Fitting a helical minibinder to a bacterial ester cyclase

This site on a bacterial ester cyclase asks a binder to match several kinds of surface at once: strands bearing tyrosines and a lysine, a loop with prolines and an aspartate, and a hydrophobic patch of phenylalanine, isoleucine and leucines. Every structure and outcome here is computed, and none comes from measurement.

Target sequence: MTTEINKAKMYRFVEFINTADERLSKELISEDAIFYAPTSPDLIKGPAGYISIIELMRSGFPDVQWLLEEMVAEGNTVAARFVLEGTHQGVFFGIAPTGKKIKVQALNFYYFLNGKIIKEYGQPDLLGLLHQIGATSV

Starting binder, 88 residues: NALASLPGDSPIEKQARLTARYQFLLVLYVAAKIMVLDTDDPAEGERIIAEFQRQVRKLFKGDPKAAYLLELFVAQIRKEAAEKAARS

The binder lays its first helix across the site. Its Glu13 and Ala16 face the target's strands, Arg21 and Phe24 meet the loop around target Pro41, and the stretch from Val27 to Met35 covers the hydrophobic patch. Each trial mutates the template, meaning the best binder so far, and is ranked against it. Mutations carry forward only when the variant becomes the new template.

1. Phe24Leu. Midway along the first helix, Phe24 lies against target Phe93 and the loop from Pro38 to Pro41. The variant ranks lower. Leucine retains most of these contacts but loses Pro38, which suggests that it is too small to span the surface the ring covers.

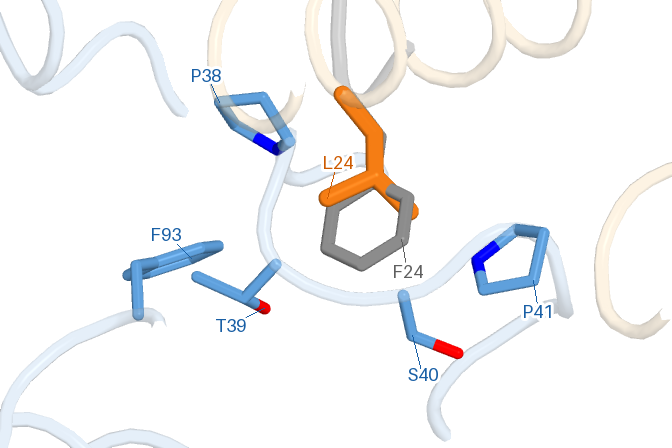
Phe24Leu beside target Pro38 to Pro41 and Phe93, with the old side chain gray, the new one orange and target residues blue. Each close-up shows one of several predicted models, with close polar atoms joined by dashes; a bond that most other predictions lack is treated as absent in the text.

2. Ile12Leu + Val30Phe. Binder Ile12 only grazes target Tyr121, while Val30 rests on Leu127 and Leu130 of a target helix. This pair ranks far lower. No reliable binding pose emerges, so the new contacts are unknown. A phenyl ring crowding the leucines is plausible, though the mutations cannot be separated.

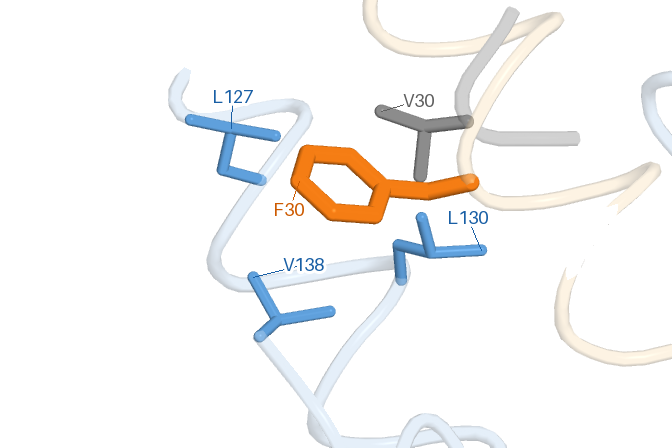
Val30Phe with target Leu127, Leu130 and Val138.

3. Ser5Arg + Met35His. Ser5, in the binder's opening loop, has no lasting target contact; Met35 covers target Gly94 and Ile95. The result ranks far lower, and the binder cannot be placed with confidence. Histidine may be too rigid and polar to replace methionine here, but the added arginine could also contribute.

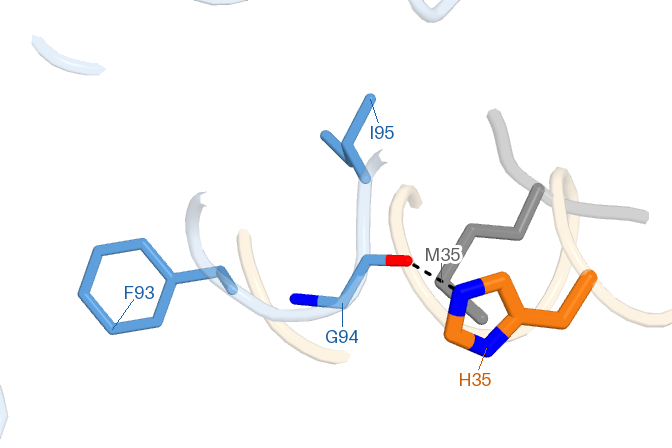
Met35His near target Phe93, Gly94 and Ile95.

4. Gln23Glu + Val27Ile. Binder Gln23 sits on target Pro38 and hydrogen-bonds to target Gln123, while Val27 meets target Phe93 and Leu126. Together the mutations rank far lower, leaving the pose uncertain. Glutamate trades a hydrogen-bond donor for a charge, and isoleucine adds bulk; either could upset a close fit.

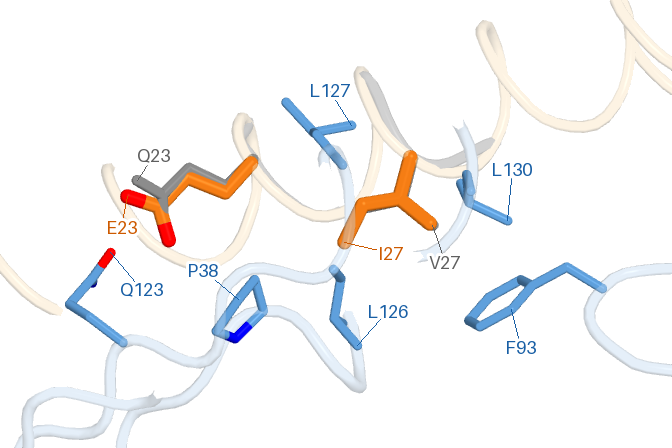
Gln23Glu + Val27Ile laid onto the template's pose, near target Pro38, Phe93, Gln123 and Leu126.

5. Phe60Tyr. Phe60, on the binder's second helix, makes no consistent contact with the target. The variant ranks far higher and becomes the template. Tyr60 now lies against target Pro41. The hydroxyl is the only chemical difference, and it probably extends or repositions the side chain enough to help enclose the proline.

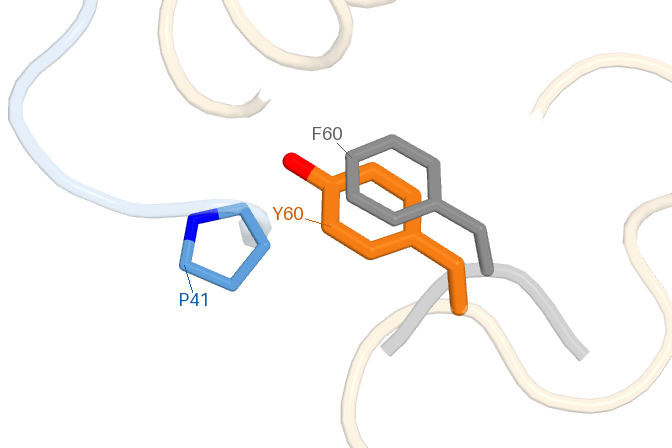
Phe60Tyr beside target Pro41.

6. Glu13Asp + Ile34Ala. Binder Glu13 leans on target Tyr36 and forms a salt bridge with target Lys119; binder Ile34 covers target Ile95, Leu130 and Gly134. The combination ranks far lower. Asp13 keeps its partners and adds a hydrogen bond to target Tyr121, but Ala34 meets only target Ala135, and binder Arg21 loses its salt bridge to target Asp42. Lost hydrophobic cover seems the likelier cause.

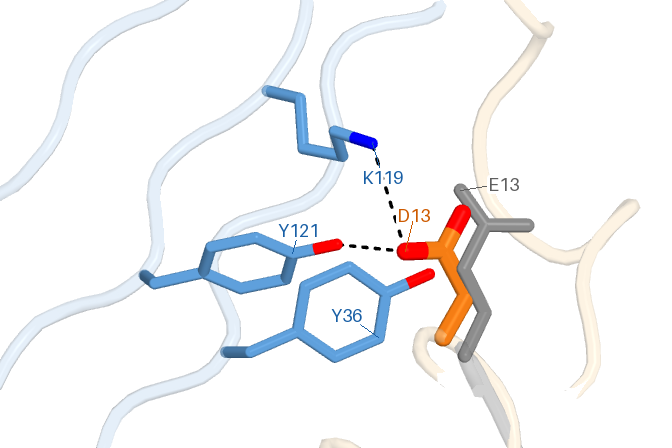
Glu13Asp among target Tyr36, Lys119 and Tyr121.

7. Pro7Ile. From the binder's opening loop, Pro7 brushes target Ile34 and Tyr36. The ranking is essentially unchanged, and the template stays. Ile7 settles on target Ile118, and binder Leu3 picks up target Leu113. These peripheral contacts apparently bring little net benefit.

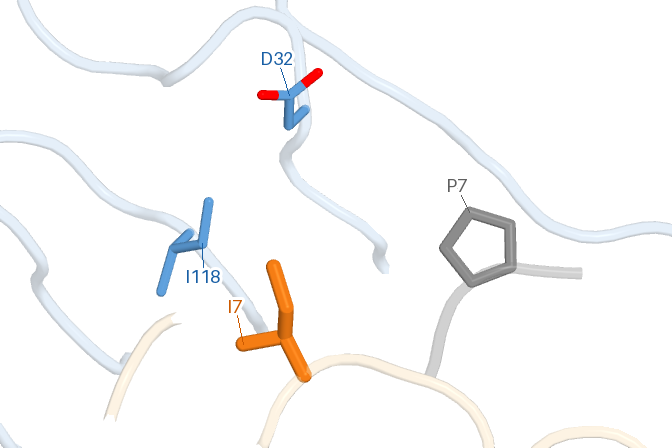
Pro7Ile near target Asp32 and Ile118, with the old binder laid onto the new pose.

8. Ala20Met + Ala31His. Both alanines face the target, Ala20 against its Ala37 and Ala31 against its Leu130. This variant ranks far lower and has no dependable pose. An alanine in contact often marks a close approach of the helix, so either larger side chain may lack room.

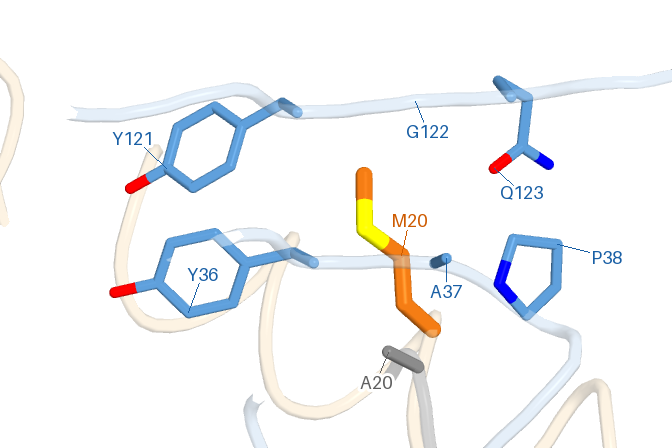
Ala20Met with target Tyr36 to Pro38 and Tyr121 to Gln123.

9. Ile12Tyr + Arg21Ala. Binder Ile12 skims target Tyr121. Arg21 lies on target Pro41, hydrogen-bonds to its backbone and pairs with target Asp42. The mutant ranks far lower. Tyr12 finds no stable partner, and Ala21 scarcely reaches Pro41. Losing arginine's polar hold on the loop is the natural explanation, although it is not tested alone.

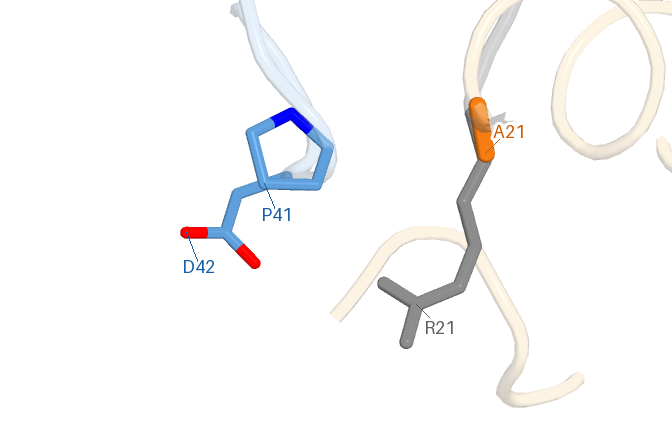
Arg21Ala opposite target Pro41 and Asp42.

10. Phe24Tyr. The binder's ring spans target Pro38 to Pro41 and Phe93. Tyrosine ranks about level with it, so the template keeps phenylalanine. All the contacts persist. Set beside leucine in trial 1, this suggests that the broad aromatic ring matters and the hydroxyl is simply tolerated.

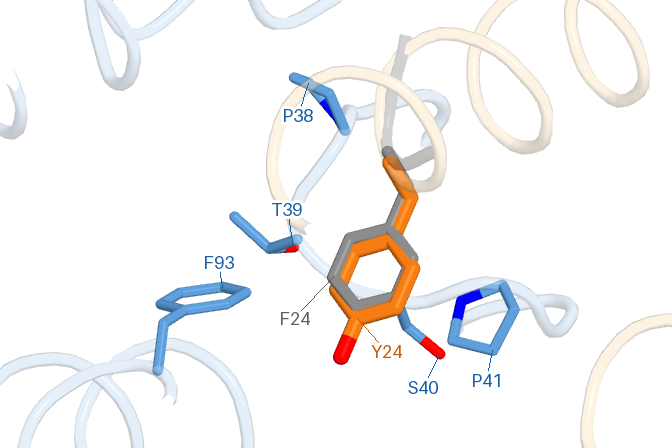
Phe24Tyr against target Pro38 to Pro41 and Phe93.

11. Ile12Pro + Glu13Asp. Near the start of the first helix, Ile12 lightly touches target Tyr121, and Glu13 engages target Tyr36 and Lys119. The pair ranks higher, and both mutations enter the template. Pro12 remains marginal to the interface, while Asp13 preserves its contacts and again hydrogen-bonds to Tyr121. That bond may help, as may proline, which suits a helix's first turn. The result also points toward Ile34Ala as the liability in trial 6.

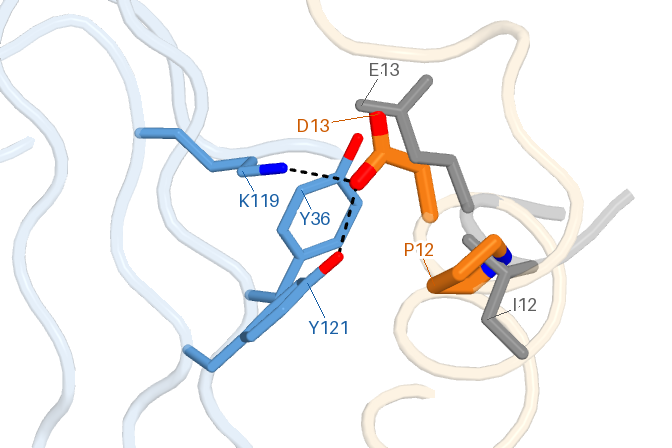
Ile12Pro + Glu13Asp with target Tyr36, Lys119 and Tyr121.

12. Ala16Glu. The methyl group of binder Ala16 nestles against target Tyr36 and Tyr121. Glutamate ranks lower. It touches the same tyrosines, so the contacts alone do not explain the drop; partly burying a carboxylate beside the rings may be costly.

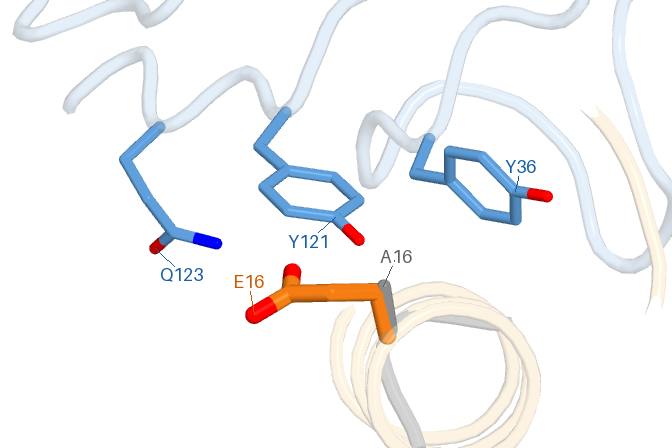
Ala16Glu near target Tyr36, Tyr121 and Gln123.

13. Phe24Gln + Leu26Ser. Binder Phe24 bridges the target's proline-bearing loop and Phe93, while Leu26 rests on target Leu127. This design ranks far lower. Gln24 loses target Thr39 and Phe93, and Ser26 hardly reaches Leu127, although binder Ala31 gains contact with Phe93. The pattern fits a preference for a ring at 24, with the short serine possibly adding to the loss.

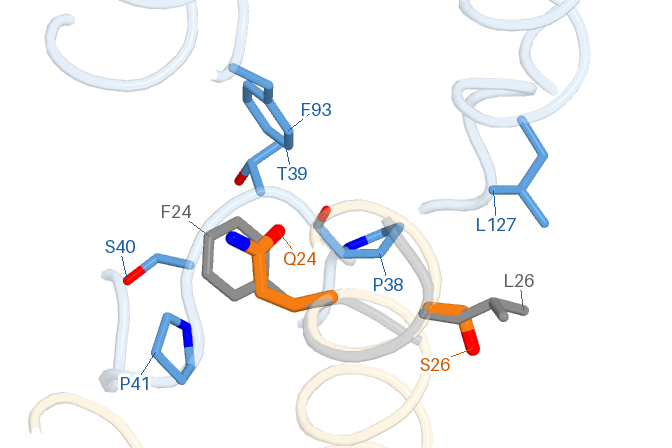
Phe24Gln + Leu26Ser with target Pro38 to Pro41, Phe93 and Leu127.

14. Asp13Tyr + Val30Tyr. Binder Asp13 links target Tyr36, Lys119 and Tyr121; Val30 sits on target Leu127 and Leu130. The double tyrosine ranks far lower. Tyr13 merely grazes target Tyr111 and Tyr121, and Tyr30 keeps only Leu127. Binder Gly8 and Ala16 also lose target Tyr36, and Pro7 loses target Ile118. The large rings probably displace the binder, besides costing it the salt bridge.

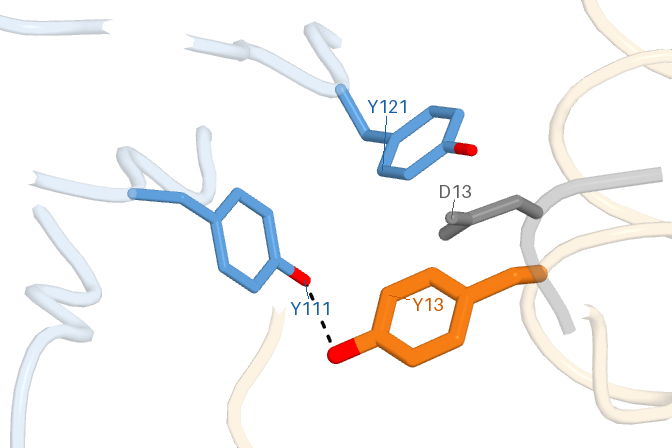
Asp13Tyr near target Tyr111 and Tyr121, with the old binder laid onto the new pose.

15. Ala31Pro + Leu59Met. In this template Ala31 just brushes target Phe93, Ile95 and Leu130, and Leu59 on the second helix meets target Pro41. The variant ranks lower. Met59 keeps that contact and Pro31 engages its neighbors more fully, but binder Val30 loses target Leu127 and binder Ile34 loses Leu130. Unlike position 12, this one lies well into the helix, where proline may bend it.

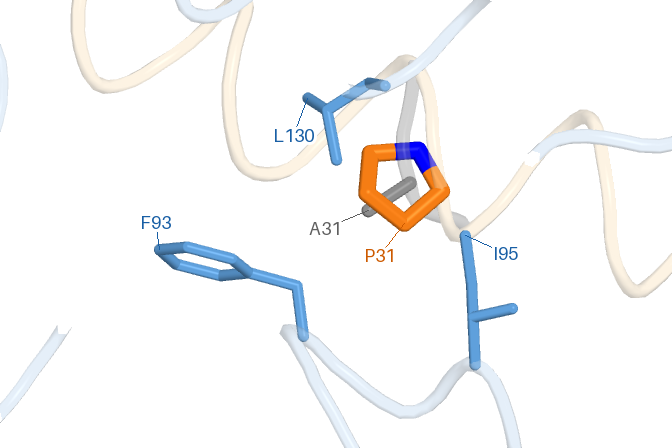
Ala31Pro facing target Phe93, Ile95 and Leu130.

16. Ala16Thr + Arg17Phe. Binder Ala16 contacts target Tyr36 and Tyr121; Arg17 runs along target Tyr36 and Leu43 and hydrogen-bonds to the backbone of target Pro41. These mutations rank lower. Thr16 keeps the tyrosines, while Phe17 retains the packing and meets target Asp42 but cannot make the hydrogen bond. The opening loop also shifts, Leu6 gaining target Ile118 and Pro7 leaving target Ile34. The lost bond or threonine's branching could be responsible.

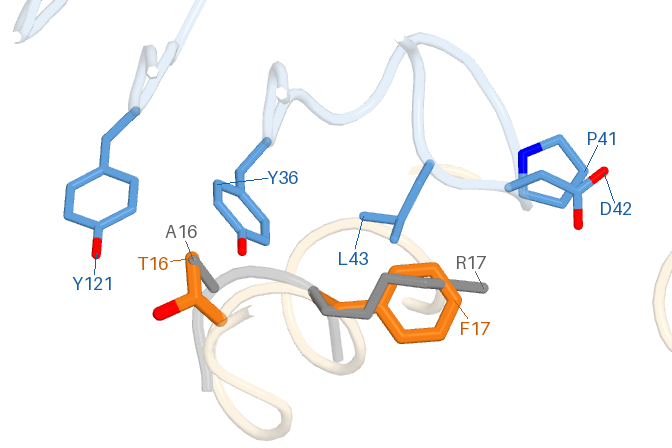
Ala16Thr + Arg17Phe with target Tyr36, Pro41 to Leu43 and Tyr121.

17. Leu26Trp + Ala31Phe. Binder Leu26 lies on target Leu127, and Ala31 lightly meets target Phe93, Ile95 and Leu130. The pair ranks far lower, with no trustworthy pose. Although the patch is hydrophobic, the helix may sit too close to accommodate one or both rings.

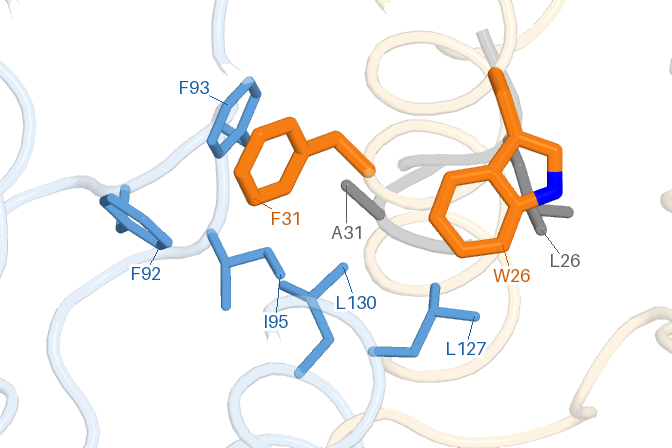
Leu26Trp + Ala31Phe laid onto the template's pose, near target Phe93, Ile95, Leu127 and Leu130.

18. Asp9Glu + Leu26Glu. Asp9 in the binder's opening loop has no regular target partner, whereas Leu26 contacts target Leu127. This variant ranks higher and becomes the template. Glu9 stays free, and Glu26 still lies on Leu127, presumably through its methylene groups. Binder Pro7 loses target Ile34 and Ile118, and the Gly8 backbone loses its hydrogen bond to target Tyr36. The contacts do not explain the gain, though glutamate may suit a partly exposed edge.

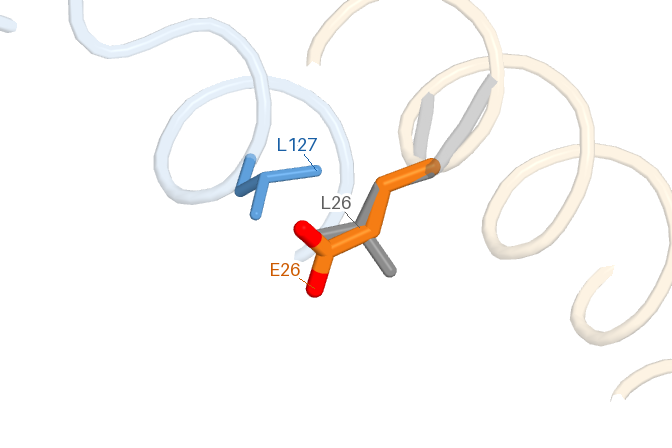
Leu26Glu beside target Leu127.

19. Gln23Ile + Val27Met. Binder Gln23 touches target Pro38 and hydrogen-bonds to target Gln123; Val27 fits against target Phe93 and Leu126. The variant ranks far lower, and its placement is uncertain. Isoleucine cannot supply the hydrogen bond, and methionine may overfill valine's space. As in trial 4, both positions change together, so their shares remain unknown.

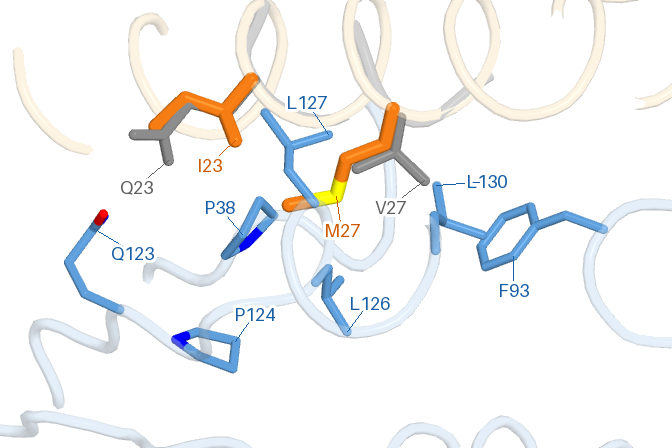
Gln23Ile + Val27Met laid onto the template's pose, near target Pro38, Phe93, Gln123 and Leu126.

The best design overall is the template from trial 18, carrying Asp9Glu + Ile12Pro + Glu13Asp + Leu26Glu + Phe60Tyr. It ranks far higher than the start, and its interface is predicted with confidence.

Final binder: NALASLPGESPPDKQARLTARYQFLEVLYVAAKIMVLDTDDPAEGERIIAEFQRQVRKLYKGDPKAAYLLELFVAQIRKEAAEKAARS

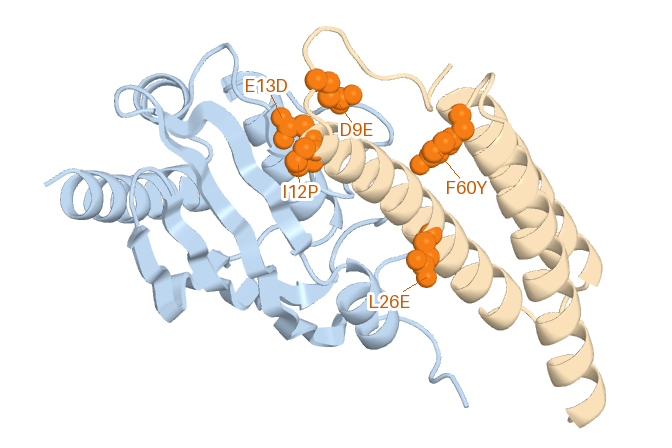
The final complex, with the target pale blue, the binder pale orange and side chains that differ from the start as orange spheres.

The predictions favor a helix whose chemistry changes along its length. Against the target's strands, they favor an acid at binder position 13, with aspartate reaching both target Lys119 and Tyr121, and alanine at 16. Along the target's loop, they favor alanine at 20, arginines at 17 and 21, glutamine at 23 reaching across to target Gln123, and phenylalanine or tyrosine at 24. Binder Tyr60, joining Leu59 against target Pro41, is the clearest individual gain.

Over the hydrophobic patch, the favored binder has compact Val27, Val30 and Ala31, with Leu28, Ile34 and Met35 supplying broader nonpolar cover, while position 26 accepts glutamate. The changes to avoid appear to be bulk at 20, 27, 30 or 31, a charge at 16, proline deep in the helix, and the loss of Arg21, Ile34 or the ring at 24. Apart from those at 16, 24 and 60, these preferences rest on paired mutations or modelled contacts alone and are correspondingly less certain.